Sequence edits to a minibinder against a Rhizophagus lipid transfer protein

The target was the phosphatidylglycerol/phosphatidylinositol transfer protein from Rhizophagus.

Target sequence: MKALASQHPTNFLYNHQSIDKLSGFRNCTDYDYPIKLNEFGFIPYPIVVGKWFFTKFTGVNEVAIQQGATITLSFSLGGKTSIKHLDFCSIIGCPFMAGNFNESVLNFLPSEANDPVNTNIIFDTKFEVIGPDQKYLMCIEGPLAIKF

Starting binder sequence: RRINARKFQLVIYLLLAAFFLGDDDEEVQSFAAAINSDDDELSDDEYERLLRRGERLLRRARRRYRSR

Predicted starting complex, target first:
């Protein structure tokens, strides 16, 4: 009689989740940005249309952020890039104080009846925060995967 | 300090719509302007209206993506 039962195939997935707290995102350059991320990502990941997810970011901010700061968001796929400039304070809130931050925002992408089945789209993504004095406070880039 | 969760949600719709429809699309630009407004809080009715606008943009964006 053989005892060849596999017990724990799901342990593989948990180990991957615990290893990569930045979800494949990295600083855009070696510059010492004042916003230091410890965690960044989407939970669950990849993002699944029709299901809720959290956008999570945790870290330490070295310089208080005041009115006039901007967020720049860049999405790229297949040689095409879209860029949007947004008011940091309107979305994140100001003053954004120096010190530790730990934020989770509940988000949703709606599904559509004619969505392509089992289609993953992975964007090359960049997030930038620029202070009112035009200095870079953060720049991270990485993959953003959305499953339809 | 308080993140504007409603505006944060609308930004996610904006990003996808802008990518597939184009940064210069008139409805995308109008939607971005509404998100960037000076209003600190969105009322329940304003948020529901903007969510419906965002959903319409995403339906149009999905059709554009499929036709490529």
């Amino acid at each position: 009689m053989k005892a060849l039962a596999s017990q724990h195939p799901t342990n593989f997935l948990y180990n991957h989740q615990s290893i990569d707290k930045l979800s494949g995102f990295r600083n855009c350059t070696d510059y010492d940005y004042p916003i230091k991320l410890n965690e960044f990502g989407f939970i669950p990941y990849p993002i699944v249309v029709g299901k809720w997810f959290f956008t999570k970011f945790t870290g330490v901010n070295e310089v208080a952020i005041q009115q006039g700061a901007t967020i720049t968001l860049s999405f790229s796929l297949g040689g095409k890039t879209s860029i949007k400039h947004l008011d940091f304070c309107s979305i994140i809130g100001c003053p954004f104080m120096a010190g530790n931050f730990n934020e989770s925002v509940l988000n949703f992408l709606p599904s559509e009846a004619n969505d392509p089945v089992n289609t993953n789209i992975i964007f090359d993504t960049k997030f930038e925060v620029i202070g009112p004095d035009q200095k870079y406070l953060m720049c991270i880039e990485g993959p953003l995967a959305i499953k339809f | 300090r308080r993140i504007n969760a409603r505006k944060f949600q609308l930004v996610i719709y904006l990003l996808l719509a802008a990518f597939f429809l184009g940064d210069d699309d008139e409805e995308v630009q109008s939607f971005a302007a509404a998100i960037n407004s000076d209003d600190d809080e969105l009322s329940d009715d304003e948020y529901e209206r903007l969510l419906r606008r965002g959903e319409r943009l995403l339906r149009r964006a999905r059709r554009r993506y499929r036709s490529r």

All structures and outcomes here are computed predictions, and none has been checked by experiment.

1. With R1M, I3Y and R68D, the design was expected to be a weaker binder than the starting sequence, which remained the incumbent. In the binder's N-terminal loop, Tyr3 gained backbone hydrogen bonds but lost target Phe57, while Met1 added target Ile92. Binder Phe8 lost its packing on target Ile91 and Ile92, suggesting that the altered loop disturbed a hydrophobic cluster. Binder position 68 made no lasting contact either way.

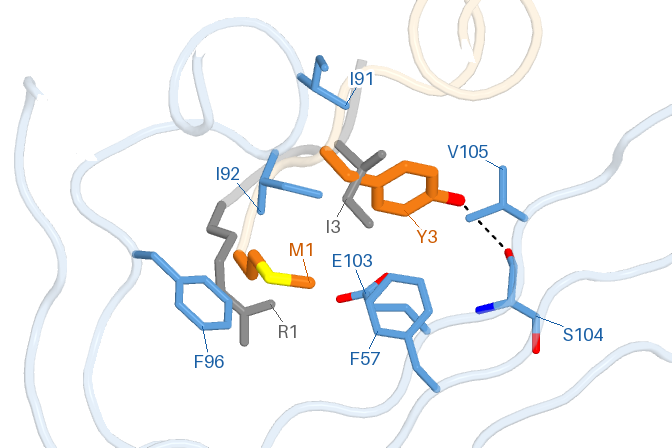
I3Y and R1M near target Phe57, Ile92 and Phe96, with old side chains gray, new ones orange and target residues blue. Only one of the repeated predictions is pictured each time, with dashes for its possible hydrogen bonds; the text follows the consensus of the predictions, so the two can differ.

2. The design carrying I12F, L15I and R62K was expected to be a stronger binder and became the incumbent. In helix 1, binder Phe12 reached target Phe42 while retaining Phe53, Asn107 and Leu109, and binder Ile15 kept the leucine's partners. In helix 3, Lys62 lost the arginine's salt bridge to target Asp115. Fuller aromatic packing at position 12 was a plausible cause, although no edit was isolated.

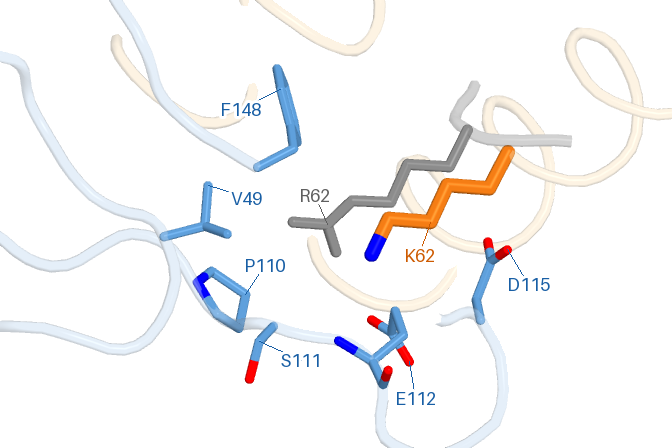
R62K beside target Pro110, Glu112 and Asp115.

3. F8V, Q9S and A18P, all in helix 1, gave what was expected to be a weaker binder. Binder Phe8 had covered target Thr55, Phe57, Ile91, Ile92, Val105 and Asn107; valine reached only Val105. Ser9 lost the glutamine's hydrogen bonds to target Asn107 and the Phe108 backbone. Pro18 still touched target Lys84, but proline may have strained the helix.

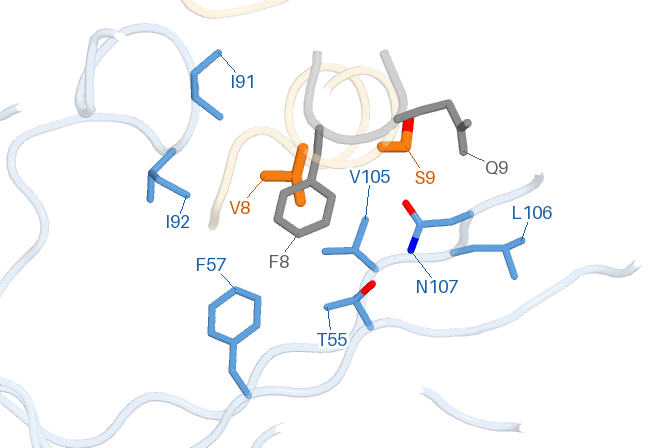
F8V and Q9S facing target Phe57, Val105 and Asn107.

4. A much weaker binder was expected from F8Y and L14Q. Binder Tyr8 hydrogen-bonded to target Thr55 but gave up Phe57, Ile91 and Ile92, whereas Gln14 stayed against target Lys84. The added hydroxyl may have drawn the ring away from its nonpolar partners.

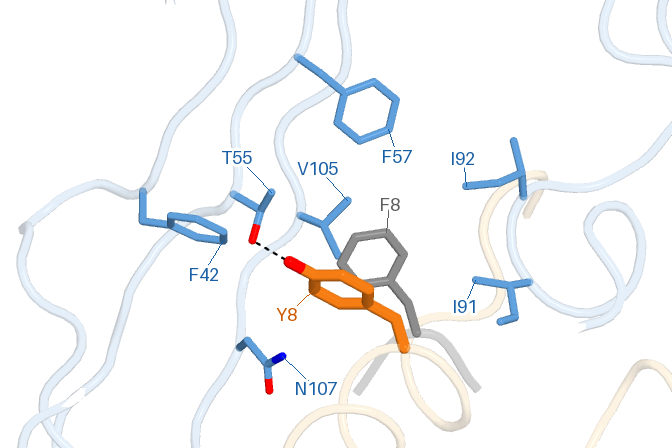
F8Y among target Thr55, Phe57, Ile91 and Ile92.

5. Combining R1P, K7L and L58A was expected to yield a far weaker binder. Binder Pro1 moved from target Phe96 to Gly93 and Pro95, and Leu7 still lay on target Ser90. In helix 3, Ala58 no longer reached target Pro110. Losing this nonpolar support may have contributed, but the contacts did not clearly explain so large a drop.

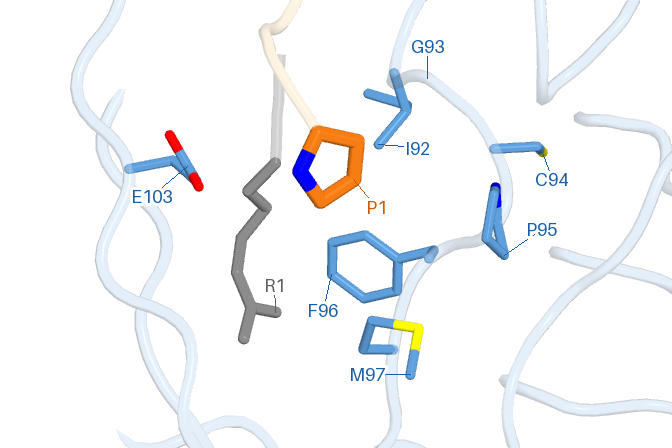
R1P near target Gly93, Pro95 and Phe96.

6. After I3Y, A5T and Q9M, the design was expected to be a much weaker binder. Binder Tyr3 hydrogen-bonded to target Glu103 and left Val105, against which binder Thr5 now packed. Met9 retained the glutamine's packing but lost its hydrogen bonds to target Asn107 and Phe108, suggesting that position 9 benefited from an amide.

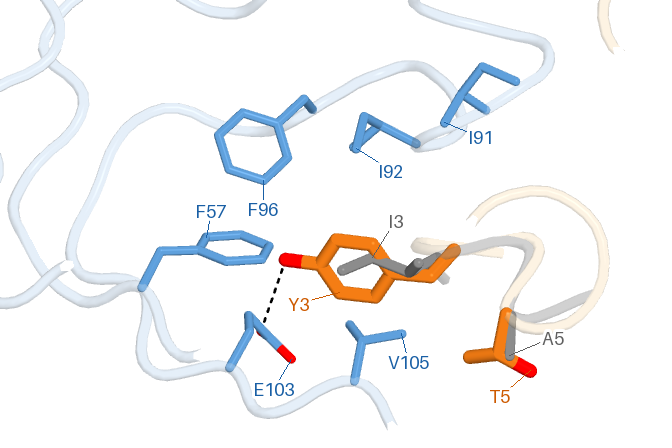
I3Y and A5T near target Phe57, Glu103 and Val105.

7. Q9Y, I15L and F19V produced a design expected to be a weaker binder. Binder Tyr9 reached target Trp52 but also lacked the glutamine's hydrogen bonds, and Leu15 changed no partners. Further along helix 1, Val19 touched target Phe75 and Phe123 but lost Leu77, Lys80 and Ser82. Valine was probably too short to span that surface.

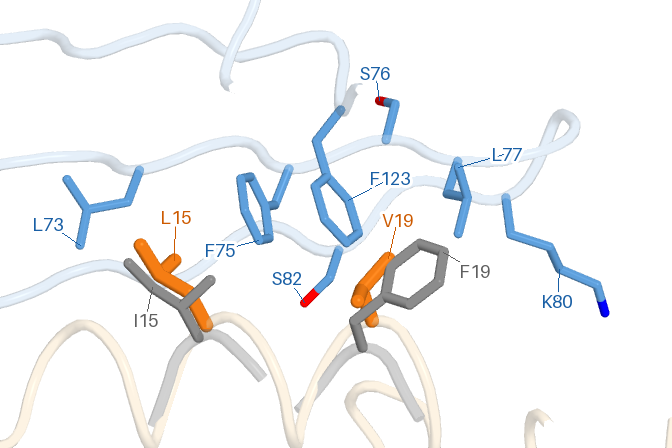
F19V and I15L against target Phe75, Leu77 and Phe123.

8. The design with R1M, L16W and I35H was expected to be a substantially weaker binder. Binder Met1 stayed on target Phe96. In helix 1, Trp16 kept target Ile146 but exchanged Leu109 and Phe123 for Ile121 and Phe148, perhaps because it was too bulky for the leucine's place. In helix 2, the more polar His35 lost the isoleucine's packing on target Ile91.

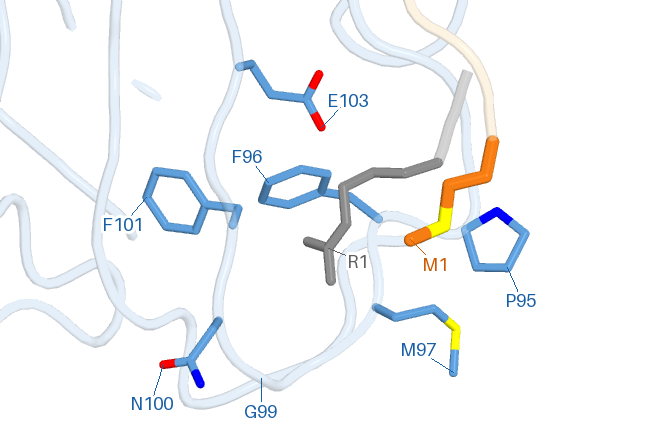
R1M near target Phe96 and Glu103.

9. I3L, F12L and A18I were together expected to make a weaker binder. Binder Leu3 preserved the isoleucine's partners and Ile18 added target Phe75, but Leu12 lost target Phe42 and Leu109. This supported, without proving, the value of an aromatic ring at position 12.

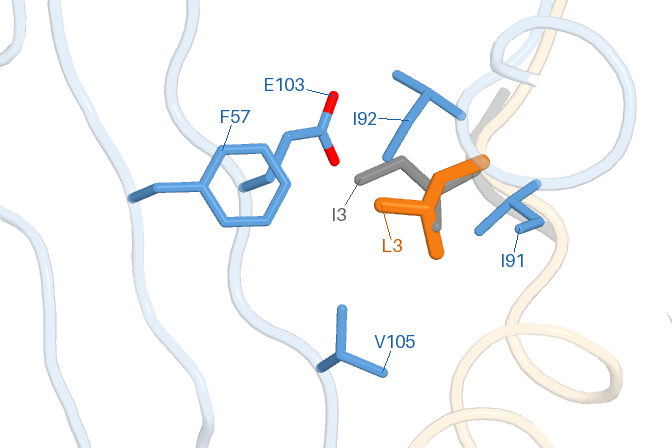
I3L beside target Phe57, Ile92 and Val105.

10. From A32E and L58F, a stronger binder was expected, and this design became the incumbent. In helix 2, where alanine had made no lasting contact, binder Glu32 formed a salt bridge with target Lys84. In helix 3, Phe58 extended the leucine's packing on target Pro110 to Val49 and Leu109. Charge pairing and broader nonpolar coverage may both have helped.

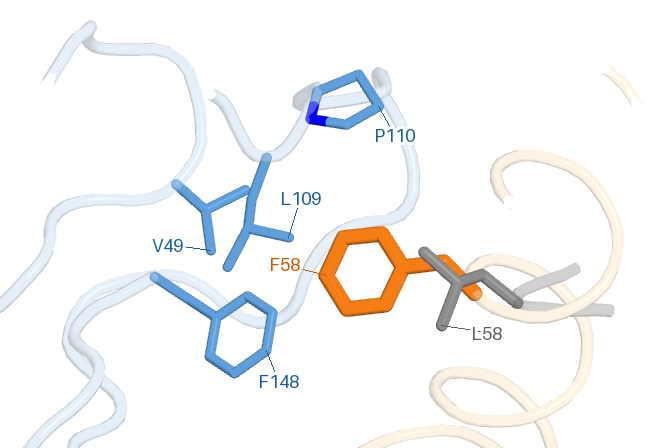
L58F against target Val49, Leu109 and Pro110.

11. With R1N and S37E, the design was expected to be about as strong a binder as the incumbent, which was kept. Binder Asn1 remained on target Phe96 but lost the salt bridge to Glu103 that Arg1 made in this incumbent. Glu37, in a binder loop, gained a hydrogen bond to target Ser90 through its backbone. The changes were either minor or offsetting.

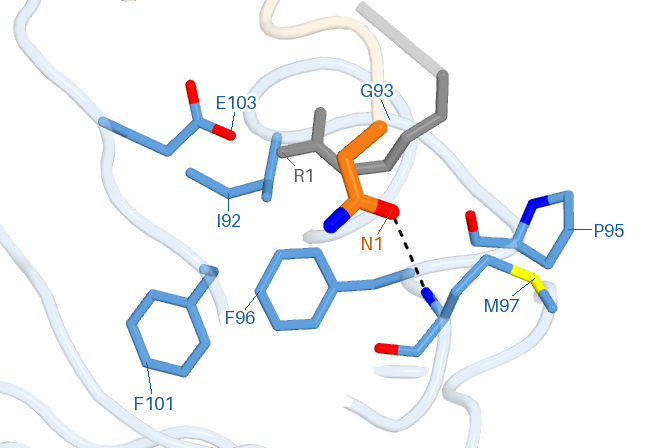
R1N near target Phe96 and Glu103.

12. L16Q, F19Y and K62L resulted in what was expected to be a far weaker binder. Polar Gln16 only grazed the hydrophobic target patch around Phe123 and Ile146. Binder Tyr19 hydrogen-bonded to the target Leu77 backbone but lost Phe75. In the incumbent, binder Lys62 paired with target Glu112 and Asp115 and hydrogen-bonded to the Pro110 backbone; leucine kept only packing on Phe148. Both nonpolar and charge complementarity appeared to suffer.

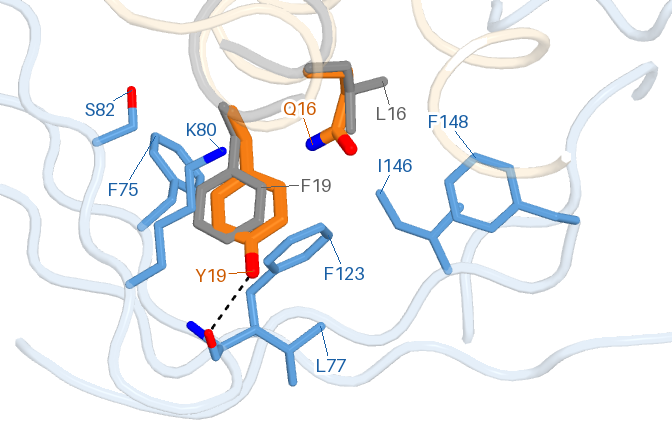
F19Y and L16Q near target Phe75, Leu77, Phe123 and Ile146.

13. A weaker binder was expected with I3F, A18V and Y65A. Binder Phe3 kept the isoleucine's partners and Val18 added target Phe75. Late in helix 3, Ala65 lost the tyrosine's packing on target Thr119 and Ile121, a plausible source of the decline.

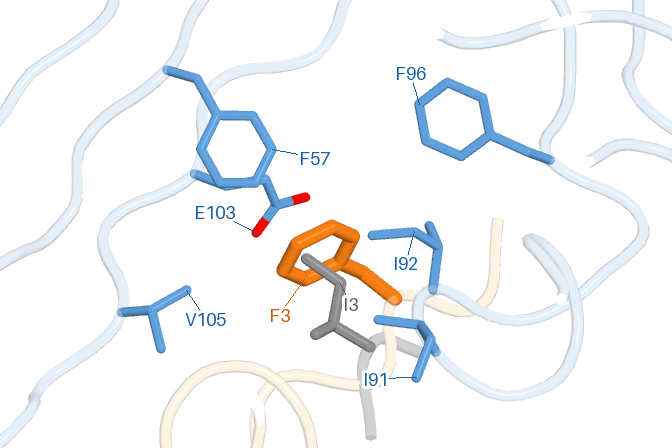
I3F among target Phe57, Ile92 and Val105.

14. R1N and D40S were expected to leave the binder about equally strong, and the incumbent stood. Binder Asn1 again lost the salt bridge to target Glu103, while loop position 40 stayed out of steady contact. Together with design 11, this suggested that the terminal charge pair was dispensable.

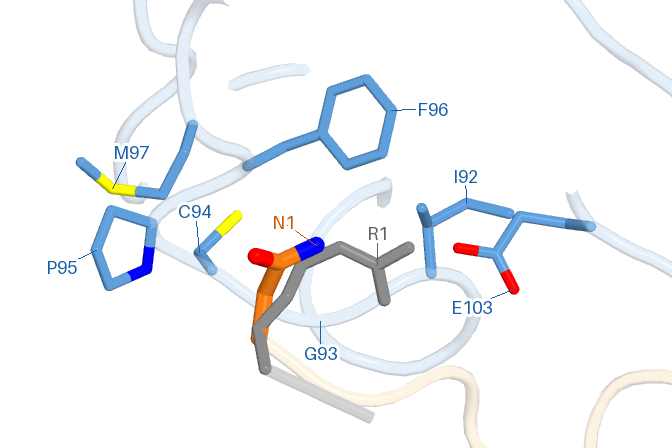
R1N beside target Gly93, Phe96 and Glu103.

15. The design bearing F19Q, R59D and K62E was expected to be a much weaker binder. Of the phenylalanine's target partners, binder Gln19 kept only Leu77 and Phe123. In helix 3, Asp59 placed a negative charge near target Glu112, and Glu62 hydrogen-bonded to target Ser111 but lost the lysine's salt bridges. Repulsion from this acidic loop probably compounded the lost packing.

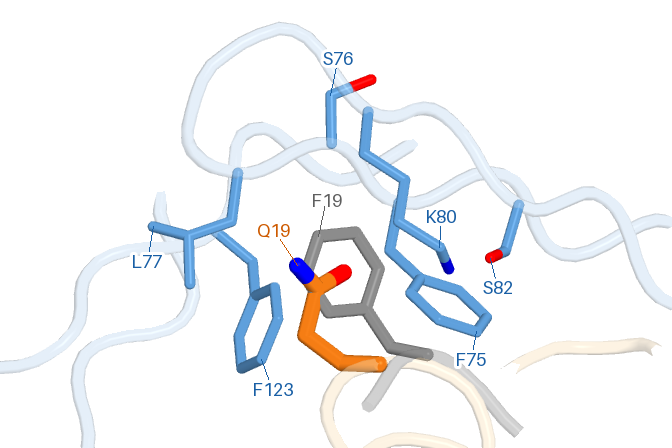
F19Q facing target Phe75, Leu77 and Phe123.

16. Introducing E26P, E32A and K62A was expected to give a weaker binder. Binder position 26, in helix 2, had no lasting target contact before or after. Ala32 lost the salt bridge to target Lys84, and Ala62 lost those to Glu112 and Asp115. The result fit a role for these charge pairs but did not separate them from any effect of the proline.

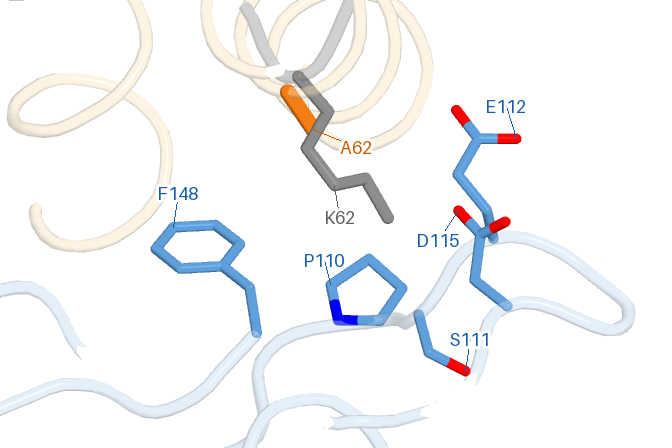
K62A near target Glu112, Asp115 and Phe148.

17. With F8M, V11W and F19L in helix 1, a weaker binder was expected. Binder Met8 retained only target Thr55 and Val105. Trp11 added target Lys84 to the valine's contact with Leu86, while Leu19 gained target Thr81 but lost Ser76 and Leu77. Neither aliphatic replacement appeared to reproduce the fit of phenylalanine.

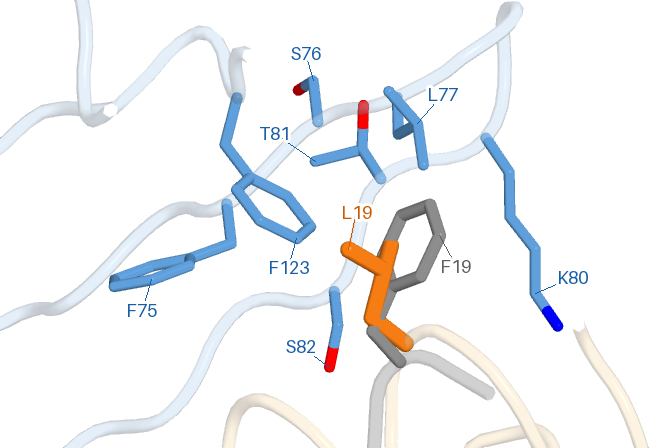
F19L near target Phe75, Leu77, Thr81 and Phe123.

Design 10 was the best overall. It carried I12F, L15I, R62K, A32E and L58F and was expected to be a much stronger binder than the starting design, with a confidently modelled interface.

Final binder sequence: RRINARKFQLVFYLILAAFFLGDDDEEVQSFEAAINSDDDELSDDEYERLLRRGERLFRRAKRRYRSR

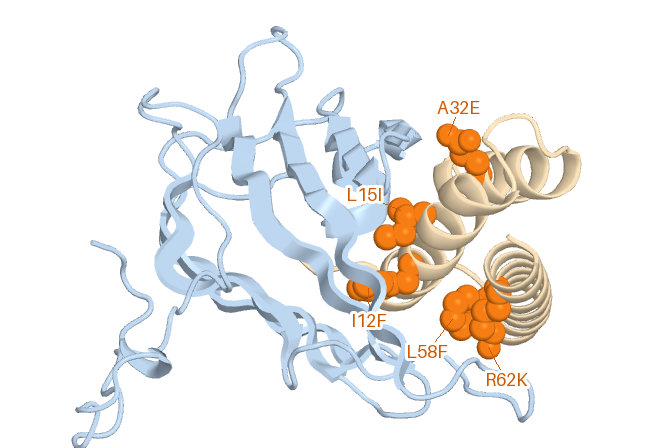
The whole final complex, with the target pale blue, the binder pale orange and side chains that differ from the start as orange spheres.

The predictions favored a hydrophobic face on binder helix 1, laid across the target's strands. It comprised Phe8 against target Phe57, Ile91 and Ile92; Phe12 against Phe42 and Phe53; Leu16 against Leu109, Phe123 and Ile146; and Phe19 against Phe75, Leu77 and Phe123. Binder Ile3 extended this face, and Gln9 supplied hydrogen bonds to target Asn107 and Phe108. On helix 3, the predictions favored aromatic side chains at 58, over target Val49, Leu109 and Pro110, and at 65, over Thr119 and Ile121. They also favored acidic binder residues at 23 and 32 beside target Lys84, and a basic residue at 62 beside Glu112 and Asp115.

Binder position 1 tolerated asparagine, and 37 and 40 also accepted change. The predictions argued against smaller or more polar side chains at 8, 12 and 19, glutamine or tryptophan at 16, loss of the amide at 9, and negative charge at 59 and 62. Because every design combined edits, these preferences for individual positions remained inferences.